Biochemist: Which surface of the target, a bacterial MarR family transcriptional regulator, does this nanobody cover? Both chains are numbered sequentially, with no antibody numbering scheme.

Target: MKNAKQSRCVIGIKGQTPDPDYPVDIWFDSLKSVANVLSKENQELLKVIAEQQPQSVTELAALTGRAVSNVSRTLKTLGKYSLVEMQSTKTMLRPTVIHQEFLVVVNNDK

Starting nanobody: QVQLVETGGGLVQPGGSLRLSCTASGYTFKDSVSNWVRQAPGKGLEWLSGIFDDGDFTYYVDSVKGRFTISRDNAKNTLYLQMNSLQPDDTAVYFCARDAGGDFEPEASDYWGQGTQVTVSS

Predicted starting complex, target first:
Amino acid sequence: MKNAKQSRCVIGIKGQTPDPDYPVDIWFDSLKSVANVLSKENQELLKVIAEQQPQSVTELAALTGRAVSNVSRTLKTLGKYSLVEMQSTKTMLRPTVIHQEFLVVVNNDK
Amino acid sequence: QVQLVETGGGLVQPGGSLRLSCTASGYTFKDSVSNWVRQAPGKGLEWLSGIFDDGDFTYYVDSVKGRFTISRDNAKNTLYLQMNSLQPDDTAVYFCARDAGGDFEPEASDYWGQGTQVTVSS
């Protein structure tokens, strides 16, 4: 790890003034959308990916006890926000985690 | 009954392009993940690319990324693979496959077609 601060994902809310001390990595439409995407269940999925390094979507589904279709669609959602990257192997896709630490910046200034 | 019919294969010179089509029937095509898979002579199955049911997200194996483009037309129940910059190593039988769970691996497909031969040769 080169710098723990650089591995942290800074999340901003679209339409709010950016804080120059916290450059935003990912913009969300609302705080509600942040809560939906970074739900407890999805944070647990990210943790399993990071710690257990499953080699396929099927293995990740087995590790979490979730249906493959549910996990697959969650990975798509997390991928849209660059929270998960799907890397190819010779024969299949392997999920990887981009960020494990999150800072949500809410700037309600005028 | 479920049917998947691949077309568009043929003989092409290195550097050439082909567009494969797969027409699906007997199931609700728009509700399933779809994949392209190939099998080279004497080799096992290789997953190439997958696309979600609504077409909003696609995946590729590294060896074809940037050269191949998967797409779908749910109104026509058709899956496509545009293949550019073809090389001899791309010679294989190409299959489209239904992937009901979204596993994105060849052994998880429950239905696939007869395949279409692609030959890249001088």

Structural biologist: It covers a helical surface that includes the target's Thr58, Ser72 and Lys76, along with the strands and loop from Met86 to Leu93. All the structures and outcomes here are computed predictions, untested by experiment. Each mutant is compared with the parent sequence, meaning the best design up to that point.

Biochemist: What does D53P do in the binder's CDR2?

Structural biologist: Asp53 forms a salt bridge with the target's Arg73. The mutant ranks far worse and has no reliable binding pose. Proline removes the charge and restricts the backbone, and either could be responsible.

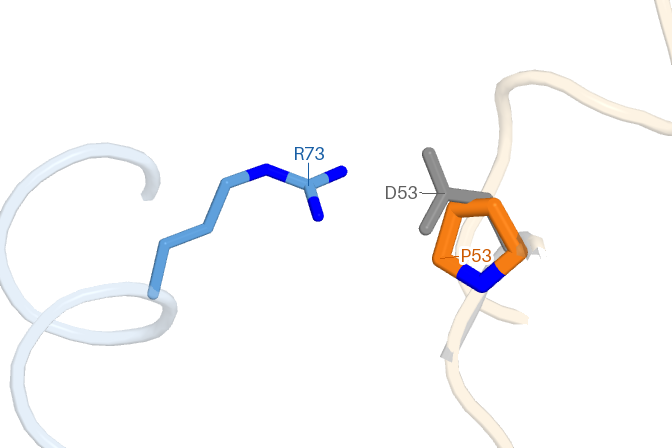
D53P overlaid on the parent's pose near target Arg73, with the old side chain gray, the new one orange and the target blue. These views use one predicted model apiece and draw its polar contacts as dashes; the text counts only contacts that most of the models share.

Biochemist: And G102K, in CDR3?

Structural biologist: The backbone of Gly102 hydrogen-bonds to the target's Ser72. Predicted affinity falls sharply, and the nanobody's placement becomes uncertain. With the backbone so close to the helix, there is probably little room for a long side chain.

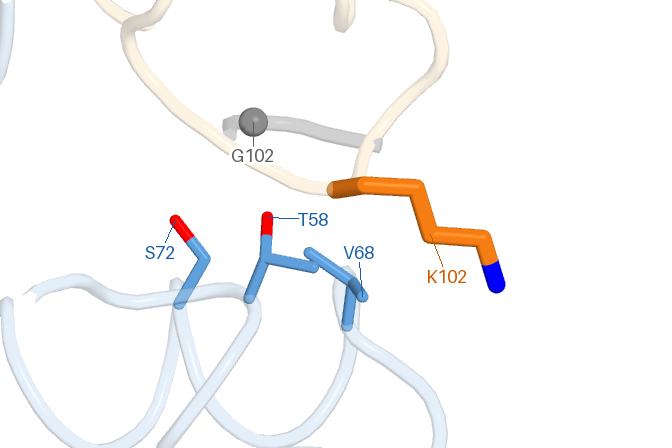
G102K overlaid on the parent's pose, with target Thr58, Val68 and Ser72.

Biochemist: How does Y59L fare?

Structural biologist: Tyr59, in CDR2, rests against the target's Met86 and Leu93. This swap is predicted to impair binding severely, and no clear pose emerges. Leucine is hydrophobic too, but may not cover those strand residues as a broad ring does.

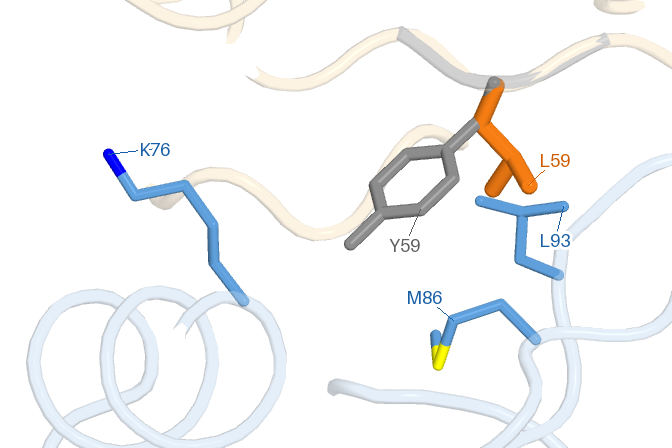
Y59L overlaid on the parent's pose, with target Lys76, Met86 and Leu93.

Biochemist: What about D56Y in the same loop?

Structural biologist: Asp56 only grazes the target's Lys76. The mutant ranks far worse, with no dependable pose. An acid near the target's Lys76 and Lys80 may supply an attraction that needs little direct contact, and tyrosine would forfeit it.

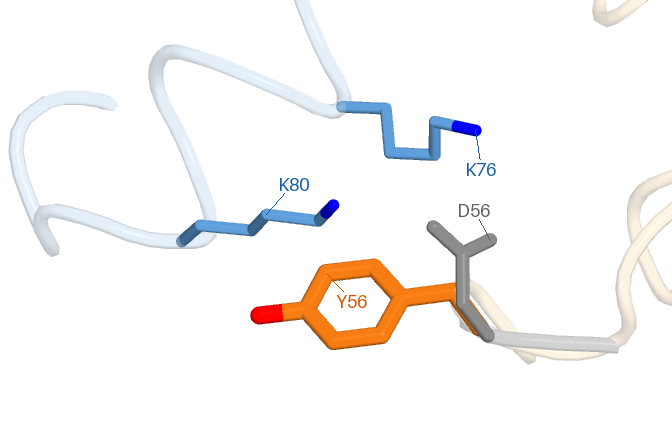
D56Y overlaid on the parent's pose, with target Lys76 and Lys80.

Biochemist: Suppose the swap is F52D?

Structural biologist: Phe52, also in CDR2, lies against the target's Ser72 and Lys76. Aspartate is predicted to destabilize the complex greatly, leaving its geometry unresolved. Lysine has a long hydrocarbon stem beneath its charge, which a ring probably covers better than a short acid can.

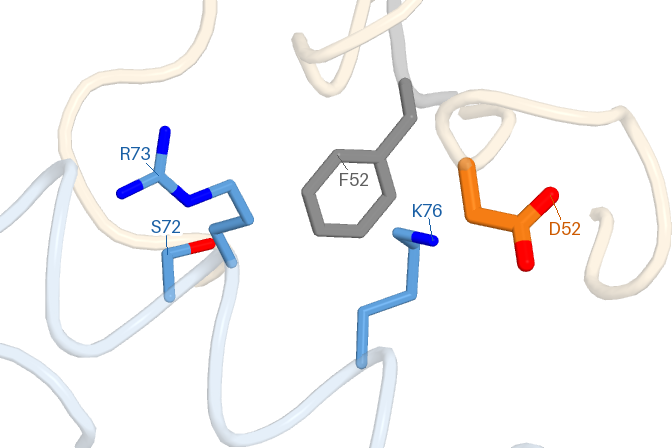
F52D with target Ser72, Arg73 and Lys76.

Biochemist: What happens with D31W in CDR1?

Structural biologist: Asp31 makes only glancing contact with the target's Arg73. Tryptophan ranks worse and yields no trustworthy pose. So marginal a contact doesn't explain the loss.

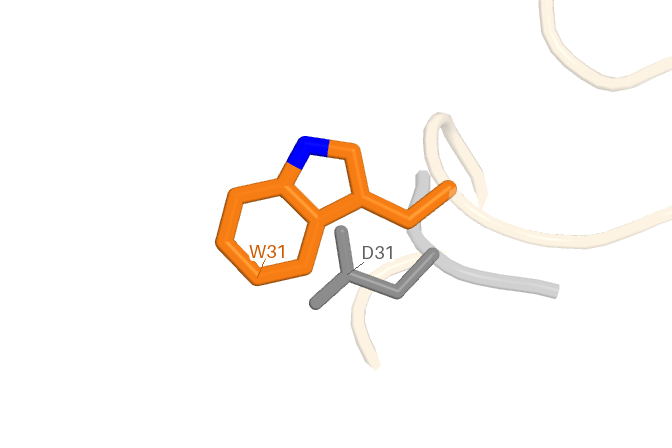
D31W, with no target residue near enough to draw.

Biochemist: How about P106I in CDR3?

Structural biologist: Pro106 just brushes the target's Thr91. Predicted affinity rises, and this mutant becomes the parent sequence. Ile106 lies against Thr91, and their backbones share a hydrogen bond. New backbone bonds also join binder Phe104 to target Leu93 and binder framework Trp47 to target Lys90. Trp47 now touches Thr91 too, while binder Asp62 loses a hydrogen bond to target Ser88. Unlike proline, isoleucine has a backbone NH and a freer backbone, which may let CDR3 pair with this stretch.

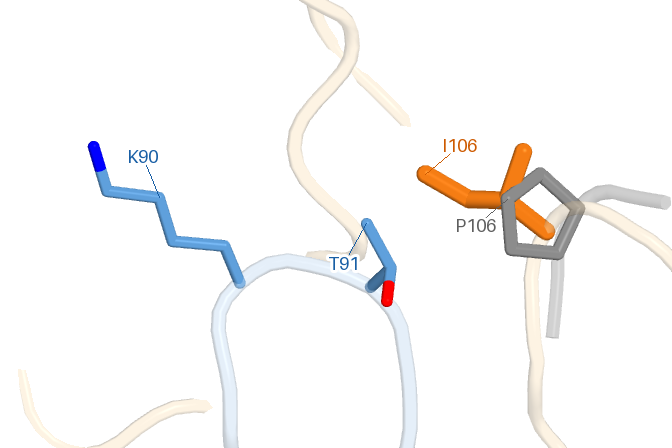
P106I with target Lys90 and Thr91.

Biochemist: On that parent, what does D103F do?

Structural biologist: Asp103, in CDR3, hydrogen-bonds to the target's Thr58 and touches its Val68. The swap is expected to hurt badly, and no convincing pose remains. The ring may simply be too bulky for the space beside these helical residues.

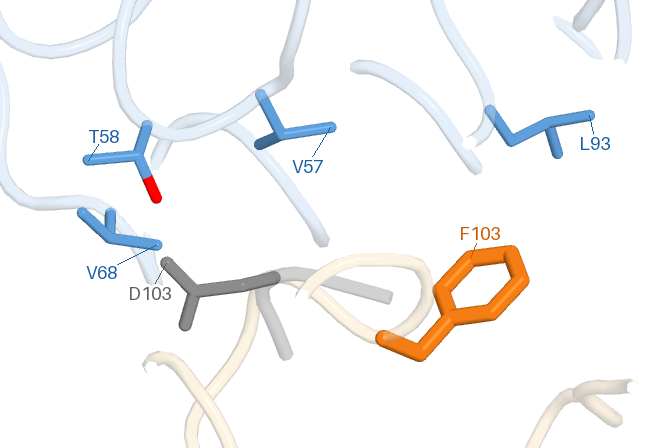
D103F with target Val57, Thr58, Val68 and Leu93.

Biochemist: And E105Y, further along the loop?

Structural biologist: Glu105 hydrogen-bonds to the target's Thr58 and leans on its Met92. With tyrosine, predicted affinity falls steeply and the binding arrangement is unclear. A flexible carboxylate probably accepts hydrogen bonds here in a geometry that a phenol cannot copy.

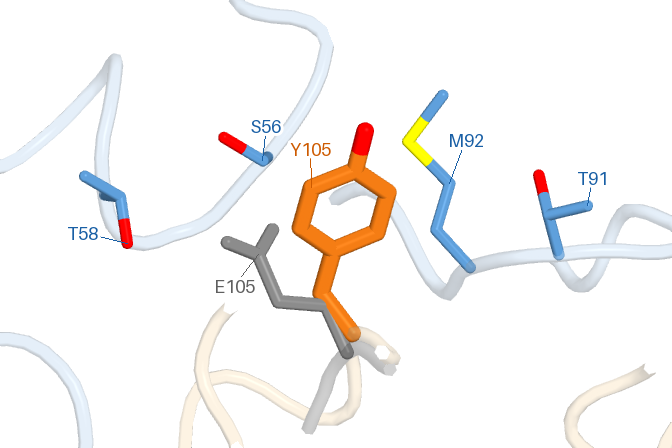
E105Y with target Ser56, Thr58, Thr91 and Met92.

Biochemist: What of F104L next door?

Structural biologist: Phe104 presses against the target's Leu93 and bonds to it backbone to backbone. The mutant ranks far worse and cannot be placed reliably. Hydrophobicity alone seems insufficient, so the ring's size and flatness may matter.

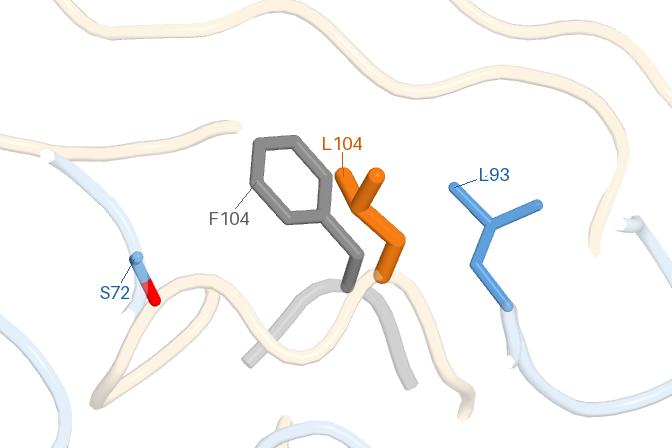
F104L with target Ser72 and Leu93.

Biochemist: How does F104Y compare?

Structural biologist: It starts from the same Phe104 contacts with target Leu93, and is predicted to impair binding greatly. Tyrosine keeps both contacts, while binder Phe52 gains one with target Arg73 and binder Asp56 loses one with target Lys76. That doesn't clearly account for the drop, though burying a hydroxyl without a partner could be costly.

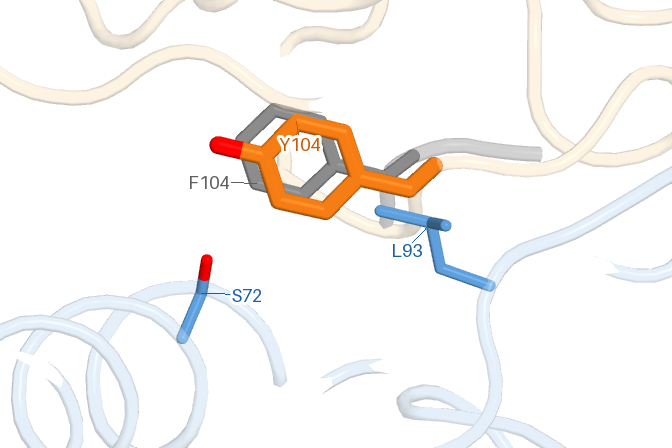
F104Y with target Ser72 and Leu93.

Biochemist: Back at binder position 102, what does G102R do?

Structural biologist: Gly102 still makes its backbone hydrogen bond to the target's Ser72. Arginine is predicted to destabilize the complex severely, with no well-defined pose. As with lysine, crowding is plausible, but so is an unwelcome positive charge or the loss of glycine's flexibility.

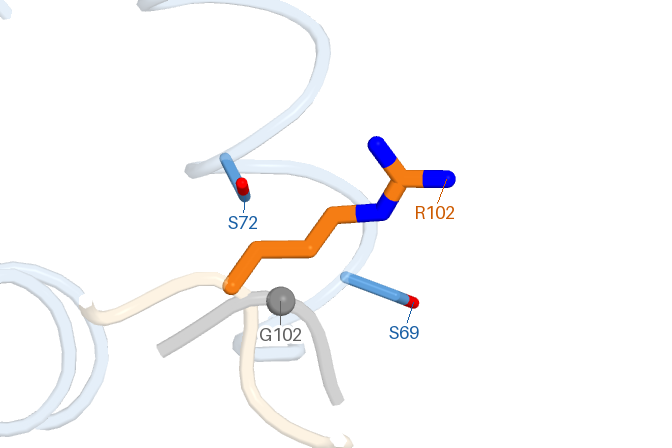
G102R with target Ser69 and Ser72.

Biochemist: And D103S?

Structural biologist: The parent's Asp103 bonds to target Thr58 and touches target Val68. Serine is predicted to improve binding, so it joins P106I in the parent sequence. Ser103 sits against the target's Val57, and binder Glu105 gains hydrogen bonds to the backbone of Val57 and Thr58. A smaller, uncharged neighbor may let that glutamate settle closer.

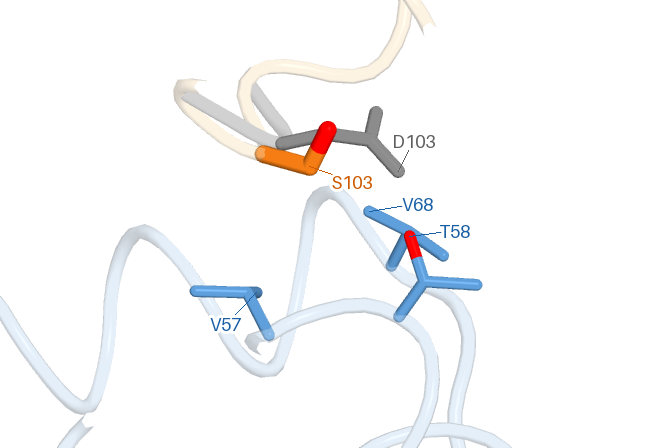
D103S with target Val57, Thr58 and Val68.

Biochemist: What comes of F57T in CDR2?

Structural biologist: Phe57 lies across the target's Lys76 and Lys80. This mutant ranks better and becomes the parent sequence. Thr57 keeps only the Lys76 contact. A small polar residue may suit this charged patch, although the contacts alone don't explain the gain.

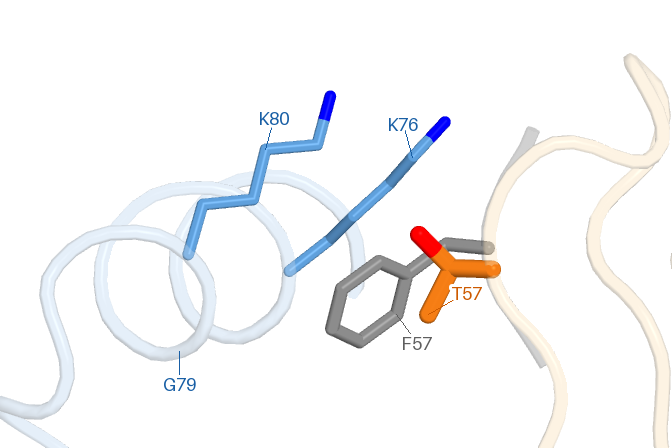
F57T with target Lys76, Gly79 and Lys80.

Biochemist: With those swaps in place, how does Y59V do?

Structural biologist: Tyr59 still covers the target's Met86 and Leu93. Predicted affinity falls a long way. Valine touches both, and binder Asp53 gains a salt bridge to target Lys76. Like leucine, valine probably fills the space less fully than tyrosine, even with the same partners.

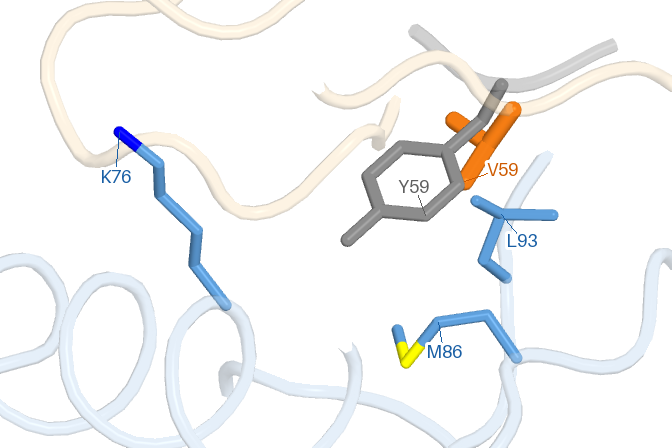
Y59V with target Lys76, Met86 and Leu93.

Biochemist: What about F104V?

Structural biologist: Phe104 has its packing and backbone bond with the target's Leu93. Valine is expected to hurt greatly, and gives no credible pose. Taken with leucine and tyrosine, it suggests a site fitted to an unsubstituted aromatic ring.

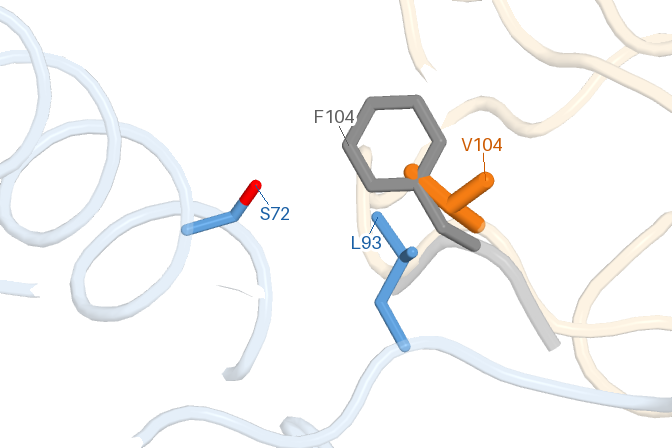
F104V with target Ser72 and Leu93.

Biochemist: Where does F52E land?

Structural biologist: Phe52 contacts the target's Ser72 and Lys76. The mutant ranks far worse. Glu52 retains only Lys76, which binder Thr57 no longer touches. Binder Asp53 gains a salt bridge to that lysine, and binder Gly101 a backbone hydrogen bond to Ser72. These polar links apparently cannot replace the ring's packing, consistent with F52D.

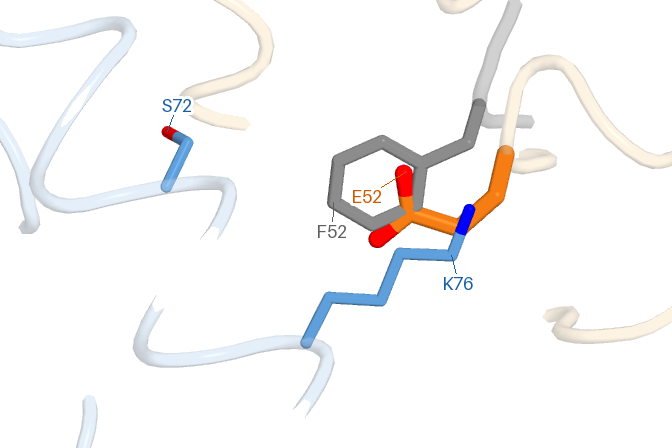
F52E with target Ser72 and Lys76.

Biochemist: And S103L?

Structural biologist: Ser103 touches the target's Val57. Leucine is predicted to impair binding heavily, although it reaches both Val57 and Val68 on the target. Since phenylalanine also fares poorly here, bulk probably strains the fit of CDR3.

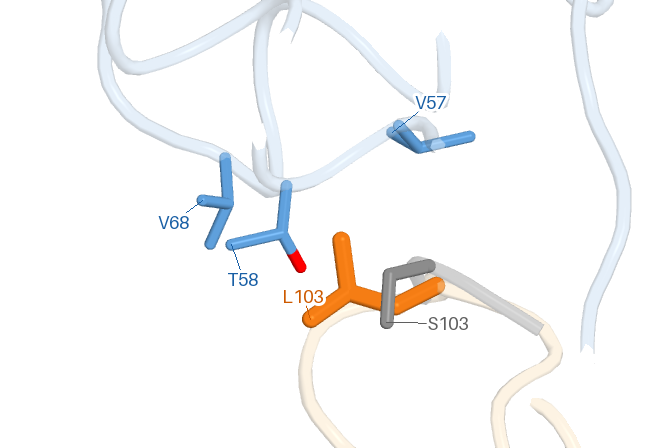
S103L with target Val57, Thr58 and Val68.

Biochemist: What does S34M do in CDR1?

Structural biologist: Ser34 has no consistent contact with the target. The ranking is essentially unchanged, so the parent sequence stays. Methionine finds no lasting partner on the target either, which probably explains the indifference.

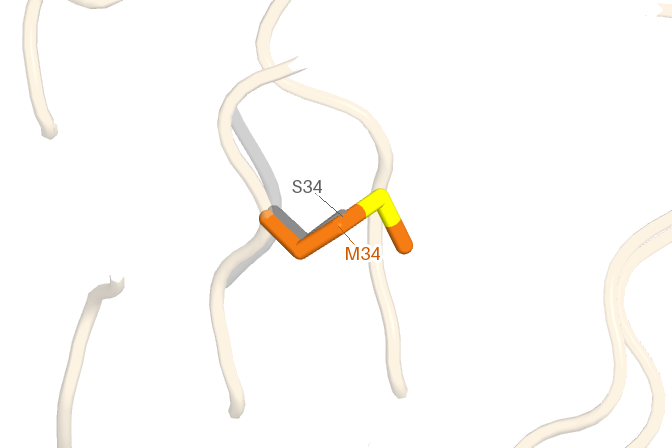
S34M, with no target residue near enough to draw.

Biochemist: Which design ranks best overall?

Structural biologist: The one carrying F57T+D103S+P106I, which ranks far better than the start and has a well-defined predicted interface.

Its sequence: QVQLVETGGGLVQPGGSLRLSCTASGYTFKDSVSNWVRQAPGKGLEWLSGIFDDGDTTYYVDSVKGRFTISRDNAKNTLYLQMNSLQPDDTAVYFCARDAGGSFEIEASDYWGQGTQVTVSS

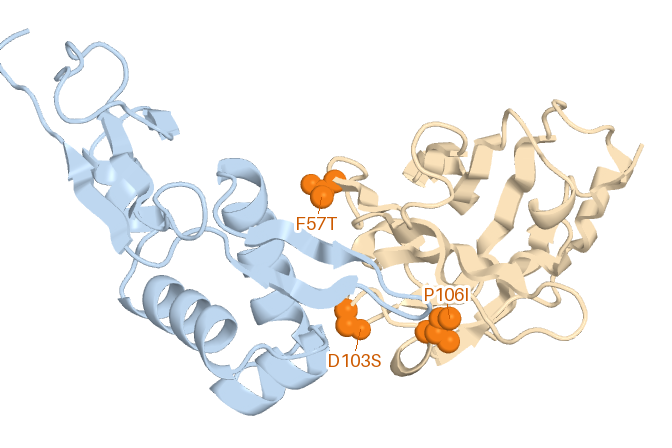
The whole final complex, with the target pale blue, the binder pale orange and the side chains changed by F57T+D103S+P106I as orange spheres.

Biochemist: So what does this target want from a binder?

Structural biologist: The predictions favor aromatic packing, with binder Phe52 on target Ser72 and Lys76, binder Tyr59 on target Met86 and Leu93, and binder Phe104 on that same leucine. They also favor backbone pairing of the binder's Trp47, Ile106 and Phe104 with the target's Lys90, Thr91 and Leu93, respectively, with isoleucine preferred over proline at 106.

Around that core, the modelled interface uses acids: binder Glu105 hydrogen-bonds to target Val57 and Thr58, binder Asp54 pairs with target Lys76, and binder Asp56 with target Lys76 and Lys80. Small residues are favored at binder positions 57, 102 and 103, namely threonine, glycine and serine.

On the binder, the predictions argue against proline at 53, tyrosine at 56 or 105, tryptophan at 31, long basic side chains at 102 and bulk at 103. They also favor leaving the rings at 52, 59 and 104 as they are, since at 104 even an added hydroxyl is predicted to impair binding greatly.